The target was the UDP:flavonoid glycosyltransferase YjiC (YdhE family) from Streptosporangiaceae, possibly a single domain of it.

Target sequence: MRVLVSTYGSRGDVEPLVGLAVRLRELGAEVRVCAPPDEDFAQRLAGVGVPLVPVGQSARALTTTAPPPSSADLPRRAAELIASQFDAVTAAAEGCDALVATGMMPAAAGARSVAEKLGIRSVSVTFQQLTLPSPHHPPLAYPGRPFPPEVTDNRVLWDLDAQSINALFGAALNTNRASIGLPAAGPTWP

Starting binder sequence: MDIIDRIIEVLDLDLDDVDIDDDEFEEIVEVAKEILKKLGFKKVTLRYYRVKYSDDDYFVVYVHED

Predicted starting complex, target first:
């Protein structure tokens, strides 16, 4: 039984996967992890006998690059990440029975699309409570897309966040879906 | 047992004392399902786990099957 676990993000996205992979292997699964190519992530996973399949650029490089990325760069960076997800995840998922999609929204959406194309089952997982829609906390606004200051209802703010996700990442996702012969996710990704 | 059920079972192993009452959790589930459906998730089951790799971390896990 073979499981691919796919993520992209920071240490907070990769660290939980070390424990998950150990537990899956204790049940007899073979596990691969798609993650940023950072050496410390690779060393953490190698320490538990799990190969890291590199995806995209180093997470550290994204946080230490000067000048800081602008809000205008987000769609372009998401497009690059989504394309790298389609390439790396497709290769790594070969022969897998299931895929666990985690991490930043555009990366998780890319991994889910690959699972759909390959006809393998997937589970979407988040390890960060504050990224889950809730009436009790607001979403974080994307750079360059502030929420209207008069809006204080968290349900409305989460609906606006869903609209921002579609506006920033939807075109790149559908371009890559088309490149592997999938229909657009347009109505299901408003 | 299905492979997805095995993955979910692994995610359930480290349930922790998350201090959320049932009414508050039900509200979270309602809002999350509404928004996640707008993002294209068709089947949403929310589960609440702590994955033990740090003393400070809480994690929320959702399950989506197409």
């Amino acid at each position: 039984m073979r499981v691919l676990v796919s993520t992209y993000g920071s240490r907070g996205d990769v660290e939980p996967l070390v424990g998950l992979a150990v537990r899956l292997r204790e049940l007899g699964a073979e596990v691969r992890v798609c993650a940023p190519p950072d050496e410390d992530f690779a060393q953490r996973l190698a320490g538990v006998g799990v190969p890291l399949v590199p995806v995209g650029q180093s997470a550290r490089a994204l946080t230490t690059t000067a000048p800081p990325p602008s809000s205008a760069d987000l769609p372009r960076r998401a497009a690059e990440l989504i394309a790298s997800q389609f390439d790396a995840v497709t290769a790594a998922a070969e022969g897998c029975d299931a895929l666990v999609a985690t991490g930043m929204m555009p990366a998780a959406a890319g991994a889910r699309s690959v699972a759909e194309k390959l006809g393998i089952r997937s589970v979407s997982v988040t390890f960060q409570q504050l990224t889950l829609p809730s009436p009790h906390h607001p979403p974080l606004a994307y750079p360059g897309r502030p929420f209207p200051p008069e809006v204080t209802d968290n349900r409305v703010l989460w609906d606006l966040d869903a609209q921002s996700i579609n506006a920033l990442f939807g075109a790149a996702l559908n371009t890559n879906r088309a490149s592997i012969g999938l229909p657009a996710a347009g109505p299901t990704w408003p | 047992m299905d492979i997805i059920d095995r993955i979910i079972e692994v995610l359930d192993l480290d349930l922790d004392d998350v201090d959320i009452d049932d009414d508050e959790f039900e509200e979270i589930v309602e809002v999350a399902k509404e928004i996640l459906k707008k993002l294209g998730f068709k089947k949403v089951t929310l589960r609440y786990y702590r994955v033990k790799y740090s003393d400070d971390d809480y994690f929320v896990v959702y399950v989506h099957e197409d």

All structures and binding effects described here were computed, and none was measured.

## Mutant 1: both helices

Given p.Val10Phe, p.Glu27Tyr and p.Ile35Arg, the model expected weaker binding than for the template, the best design so far. The mutant could not be placed reliably on the target and was dropped. In the template, binder Val10 lay against target Arg23, Leu24 and Leu27, where phenylalanine may have been too bulky. Binder Glu27 hydrogen-bonded to target His136, and Ile35 rested on target Pro133, Trp158 and Asp159.

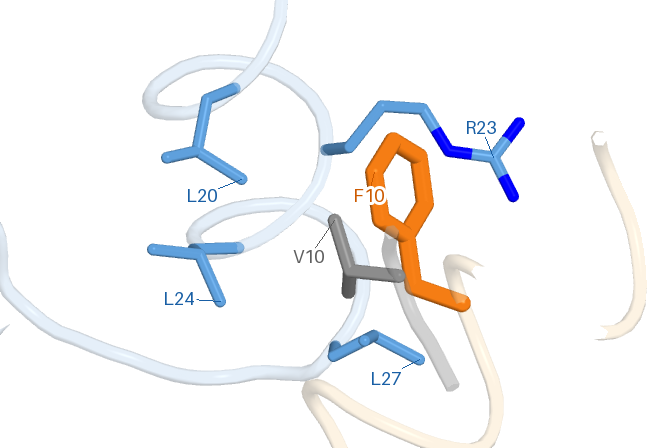
The p.Val10Phe site, with the old side chain gray, the new one orange and target Leu20, Arg23, Leu24 and Leu27 blue. Here and below, any dashes link polar atoms that lie close in one sampled model; the description keeps to bonds found in a majority of the models.

## Mutant 2: the strands and a loop

With p.Tyr48Gln, p.Val51Ile and p.Tyr62Asp, predicted affinity decreased. No dependable pose emerged. Binder Tyr48 had hydrogen-bonded to target Gln129, while Val51 touched target Phe127 and Tyr62 touched target Thr126. Replacing two aromatic rings with smaller polar groups probably removed useful packing surface.

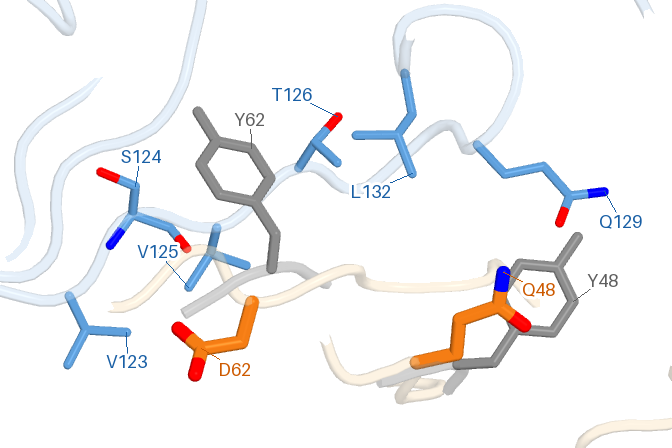
Substitutions p.Tyr62Asp and p.Tyr48Gln near target Thr126, Gln129 and Leu132.

## Mutant 3: the first helix and a loop

The interface with p.Ile3Val, p.Arg6Met and p.Leu15Phe was predicted to be better, and this mutant became the template. Binder Val3 kept isoleucine's contacts with target Met1, Asp97 and Ala98. Where binder Arg6 had reached only target Met1, methionine also reached Leu24 and Leu27, plausibly suiting that nonpolar patch better than a charged group. Binder position 15 made no lasting contact before or after.

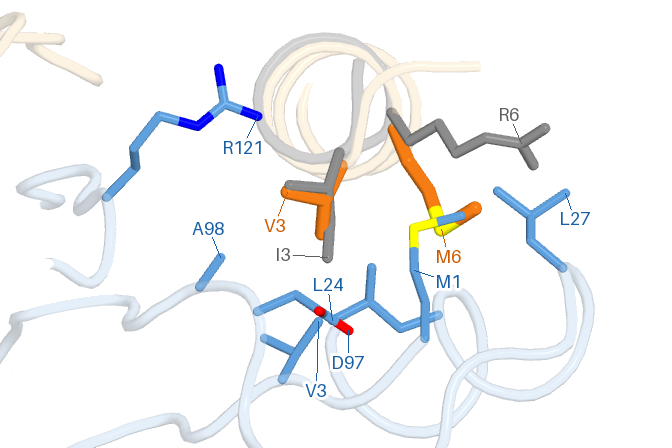
Substitutions p.Ile3Val and p.Arg6Met beside target Met1, Leu24, Leu27, Asp97 and Ala98.

## Mutant 4: the first helix and second strand

Carrying p.Ile7Met, p.Tyr58Trp and p.Tyr62Ala, the binder was predicted to bind worse. Its position on the target became uncertain. Binder Ile7 had contacted target Val100, and Tyr58 had contacted target Gln129. Binder Tyr62 both leaned on target Ser124 and shared a backbone hydrogen bond with it. Alanine could in principle keep that bond, but not the ring's packing.

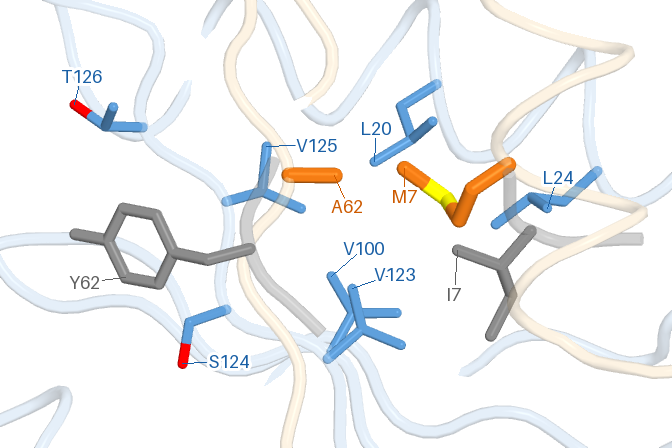
Substitutions p.Ile7Met and p.Tyr62Ala near target Val100 and Ser124.

## Mutant 5: positions 2, 6 and 24

For p.Asp2Glu, p.Met6Ile and p.Glu24Trp, the forecast was much weaker binding. The model found no convincing arrangement. Binder Asp2 had formed a salt bridge with target Arg121, and Glu24 had touched target His136. Glutamate preserved the charge at position 2 but changed its reach, while branched isoleucine may have fitted target Met1, Leu24 and Leu27 less well than flexible methionine.

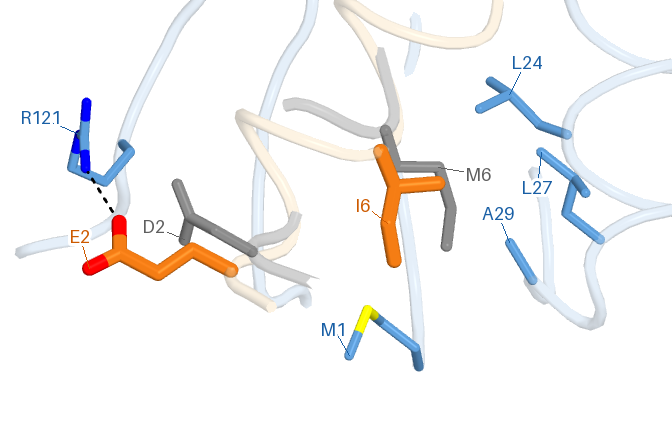
Substitutions p.Met6Ile and p.Asp2Glu near target Met1, Leu24, Leu27 and Arg121.

## Mutant 6: position 7

With the template as the baseline, p.Ile7Trp lowered predicted affinity. This substitution alone left the binder without a trustworthy pose. Binder Ile7 had nestled against target Val100, at a site that apparently could not accommodate a large indole ring. Together with the earlier methionine mutant, this suggested that shape mattered here as well as hydrophobicity.

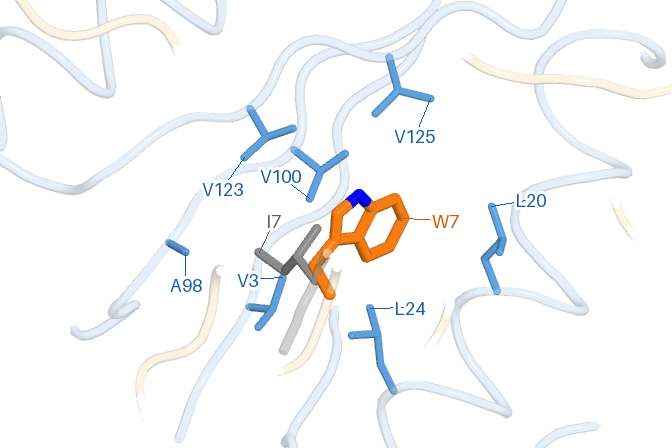
The p.Ile7Trp site among target Val3, Leu20, Leu24, Val100 and Val123.

## Mutant 7: positions 3, 30 and 32

Given p.Val3Ile, p.Glu30Asn and p.Ala32Gln, the model expected diminished binding. The docking was unresolved. Binder position 3, facing target Met1, Asp97 and Ala98, simply reverted to its starting residue, and Glu30 had only grazed target Arg155. Binder Ala32 had sat against target Leu132, so a polar amide there was one possible liability.

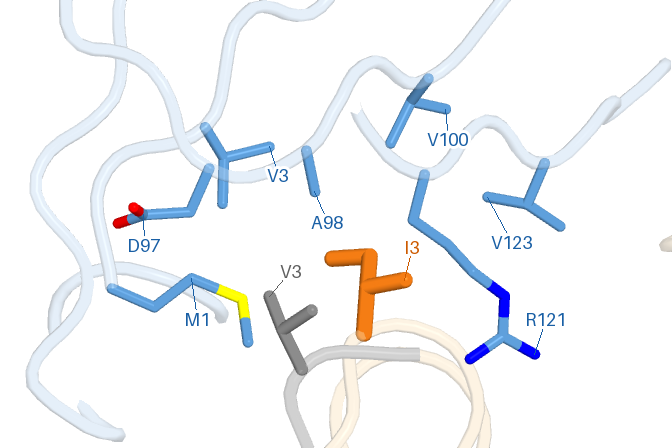
The p.Val3Ile site beside target Met1, Asp97 and Ala98.

## Mutant 8: the second helix and second strand

With p.Ile28Glu, p.Val31Asp and p.Phe59Gln, computed affinity fell below the template's. No reliable complex resulted. Binder Ile28 had touched target His136, Val31 had fitted against target Pro133, Ser134, Pro135 and Arg155, and Phe59 had met target Phe127. All three became polar, and burying aspartate against prolines was probably costly.

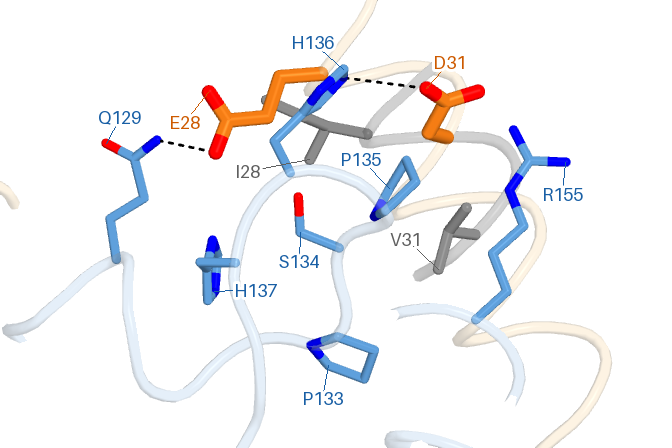
Substitutions p.Val31Asp and p.Ile28Glu near target Pro133, Pro135, His136 and Arg155.

## Mutant 9: positions 2, 36 and 60

The interface with p.Asp2Asn, p.Leu36Phe and p.Val60Gln was predicted to be far worse. The binding mode was left in doubt. Asparagine removed the charge that paired binder Asp2 with target Arg121. Binder Val60 had made a backbone hydrogen bond to target Thr126 and rested on target Leu132, which Leu36 only brushed. Glutamine likely suited this nonpolar strand position less than valine.

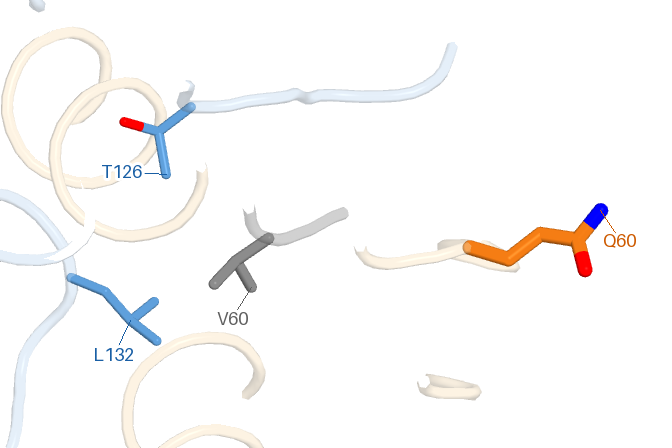
Substitution p.Val60Gln, laid onto the earlier design's pose, with target Thr126 and Leu132.

## Mutant 10: position 38

Carrying p.Lys38Met, the binder was expected to bind less well. It could no longer be positioned with confidence. Binder Lys38 had formed a salt bridge with target Asp159 and lain against target Trp189. Methionine offered a similar nonpolar stem without the charge, suggesting that the ion pair mattered.

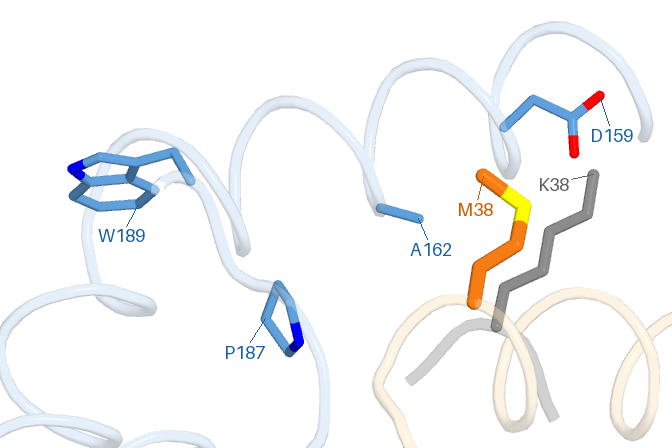
The p.Lys38Met site beside target Asp159 and Trp189.

## Mutant 11: positions 36, 38 and 48

For p.Leu36Met, p.Lys38Arg and p.Tyr48Trp, the prediction was weaker binding. The pose was again uncertain. Binder Tyr48 and, marginally, Leu36 had contacted target Leu132. Arginine kept a positive charge for target Asp159, so either its broader tip fitted poorly or the other substitutions were responsible.

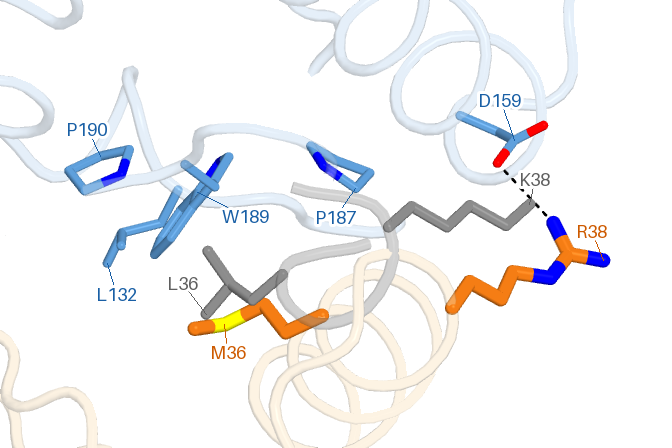
Substitutions p.Lys38Arg and p.Leu36Met near target Leu132, Asp159 and Trp189.

## Mutant 12: positions 6, 10 and 62

Relative to the template, p.Met6Ser, p.Val10Thr and p.Tyr62Phe reduced modelled affinity. No credible placement was found. Binder Met6 and Val10 had both covered target Leu24 and Leu27, and hydroxyl groups probably matched those leucines poorly. At binder position 62, beside target Ser124, the ring remained and only its hydroxyl was lost.

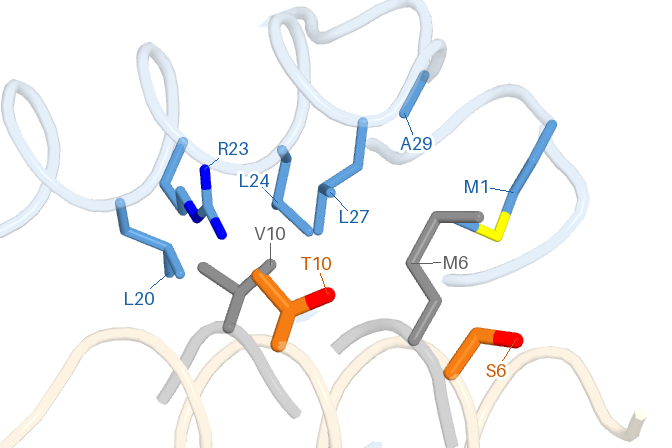
Substitutions p.Val10Thr and p.Met6Ser facing target Met1, Arg23, Leu24 and Leu27.

## Mutant 13: positions 10, 41 and 51

Given p.Val10Ala, p.Phe41Tyr and p.Val51Trp, the model expected improved binding, and all three were carried forward. Binder Ala10 kept contact with target Arg23 and Leu24 but gave up Leu20 and Leu27. A small nonpolar residue may have let the helix settle differently, since binder Ile7 gained target Val3 and binder Glu9 gained target Leu27. Binder Tyr41 retained phenylalanine's contacts with target Arg112 and Ser124, while position 51 had no persistent partner before or after.

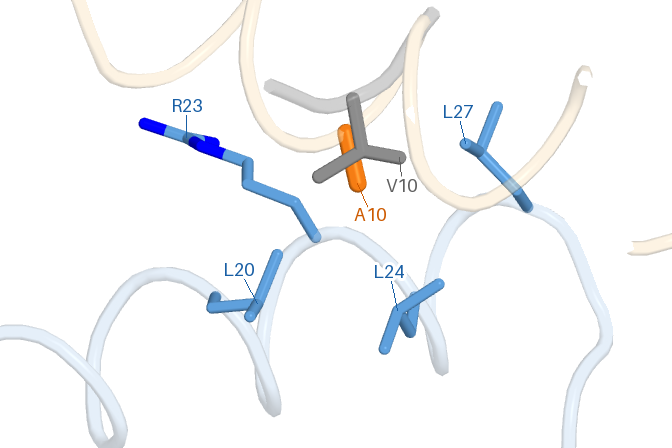
The p.Val10Ala site facing target Leu20, Arg23, Leu24 and Leu27.

## Mutant 14: positions 28, 35 and 62

With p.Ile28Lys, p.Ile35Tyr and p.Tyr62Phe, predicted affinity increased, giving a new template. Binder Tyr35 kept target Pro133 and Trp158, exchanged Asp159 for Asp161 and Ala162, and hydrogen-bonded to Asp161. A ring with a polar tip seemed to suit this mixed surface. Binder Lys28 retained target His136 but lost Pro135.

Binder Phe62 restored packing and backbone bonding to target Ser124, which tyrosine had only skimmed in the previous template. The same substitution had appeared in mutant 12, suggesting that its companions had caused that setback.

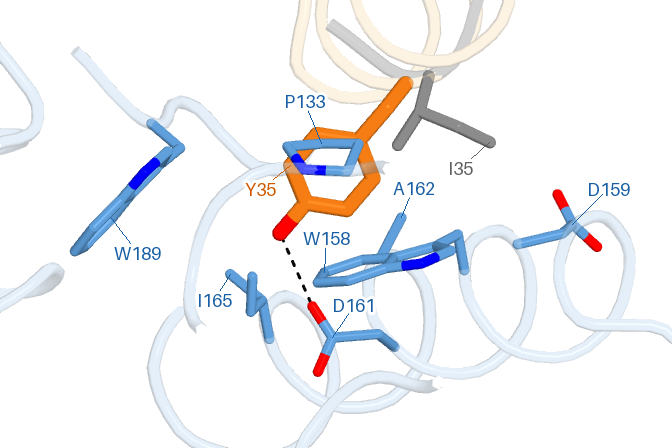
The p.Ile35Tyr site among target Pro133, Trp158, Asp161 and Ala162.

## Mutant 15: positions 32, 39 and 46

The interface with p.Ala32Leu, p.Leu39Asn and p.Leu46Val was predicted to be better, so the template took all three. Binder Leu32 settled onto target Pro133, which alanine had scarcely reached, and Leu36 gained target Pro190. That nonpolar packing may have offset losses elsewhere: binder Asn39 touched target Pro187 instead of Ala162, Ile165 and Trp189, and binder Glu30 lost a salt bridge to target Arg155. Binder position 46 stayed without a regular contact.

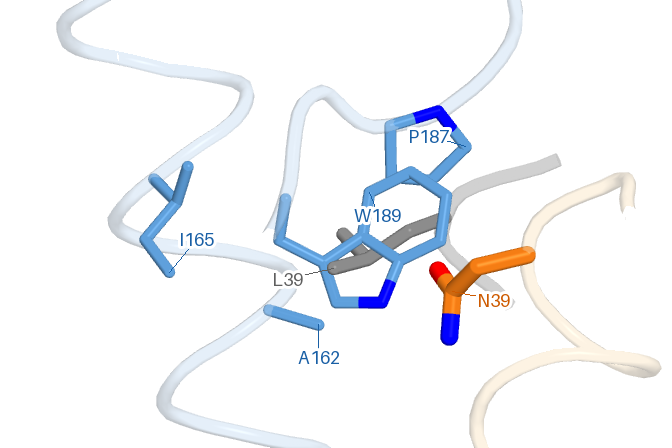
The p.Leu39Asn site near target Ala162, Ile165, Pro187 and Trp189.

## Mutant 16: the C-terminus

Carrying p.Asp66Asn, the binder was predicted to bind better and became the template. Binder Asp66 had no stable partner, and asparagine only just reached target Glu116. Removing a negative charge near that glutamate may have eased repulsion, but the contacts explained little.

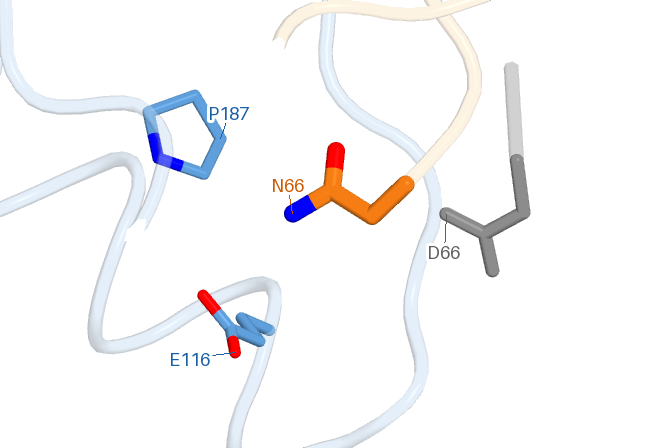
The p.Asp66Asn site near target Glu116 and Pro187.

## Mutant 17: positions 60, 63 and 64

For p.Val60Leu, p.Val63Ala and p.His64Tyr, the forecast was much weaker binding. Binder Leu60 still touched target Gln129 and Leu132 but lost valine's backbone hydrogen bond to Thr126. Binder Ala63 loosened its hold on target Val123, and Phe62 lost its backbone bond to target Ser124. Binder Tyr64 gained a hydrogen bond to target Ser124, where histidine had only grazed Arg112 and Ser122. This apparently could not compensate for disrupted strand pairing, which valines tend to support.

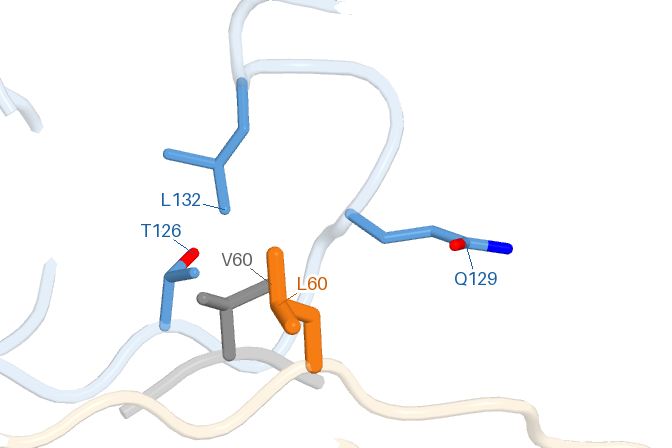
The p.Val60Leu site beside target Thr126, Gln129 and Leu132.

## Mutant 18: positions 27, 41 and 59

Against the template, p.Glu27Asp, p.Tyr41Leu and p.Phe59Arg greatly lowered predicted affinity. Binder Asp27 traded packing on target Pro135 for a hydrogen bond to His136, while Leu41 lost tyrosine's hydrogen bond to target Arg112. Binder Arg59 met target Gln129 instead of Val125 and Phe127, and binder Trp51 also lost target Phe127. Uncovering this hydrophobic patch was a plausible cost.

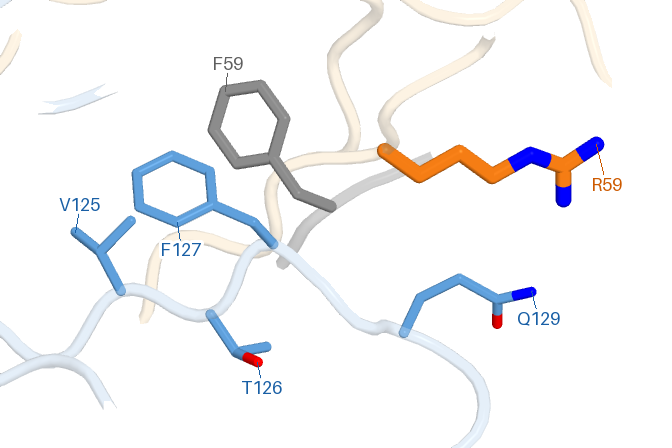
The p.Phe59Arg site near target Val125, Phe127 and Gln129.

## What the predictions favored

Mutant 16 was the best overall, with a confidently modelled interface and far better predicted binding than the starting design.

Final binder sequence: MDVIDMIIEALDLDFDDVDIDDDEFEEKVEVLKEYLKKNGYKKVTVRYYRWKYSDDDYFVVFVHEN

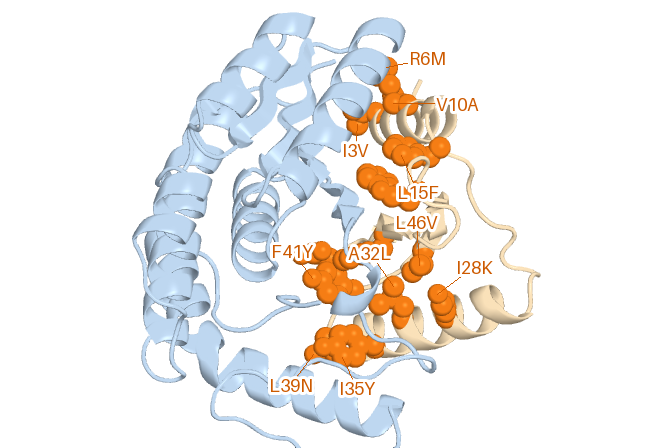
The final complex, with the target pale blue, the binder pale orange and side chains differing from the start as orange spheres.

Most substitutions came in groups, so individual preferences remained inferences. On the binder's first helix, the predictions favored nonpolar Val3, Met6, Ile7 and Ala10 against the surface formed by target Met1, Leu24, Leu27, Ala98 and Val100. On its second helix, they favored Val31, Leu32 and Tyr35 around target Pro133, Pro135 and Trp158.

The binder's second strand did best with Phe59, Val60, Phe62 and Val63, preserving backbone bonds to target Ser124 and Thr126 and, with Trp51, covering target Phe127. Polar anchors paired binder Asp2 with target Arg121, Asp14 with target Arg23, Tyr41 with target Arg112, and Lys38 with target Asp159.

The predictions argued against large rings at binder positions 7 and 10, polar groups at 6, 31, 59 and 60, and loss of the ring at 62. They also disfavored removing the charge at binder position 2 or 38, or keeping an acidic side chain at 66.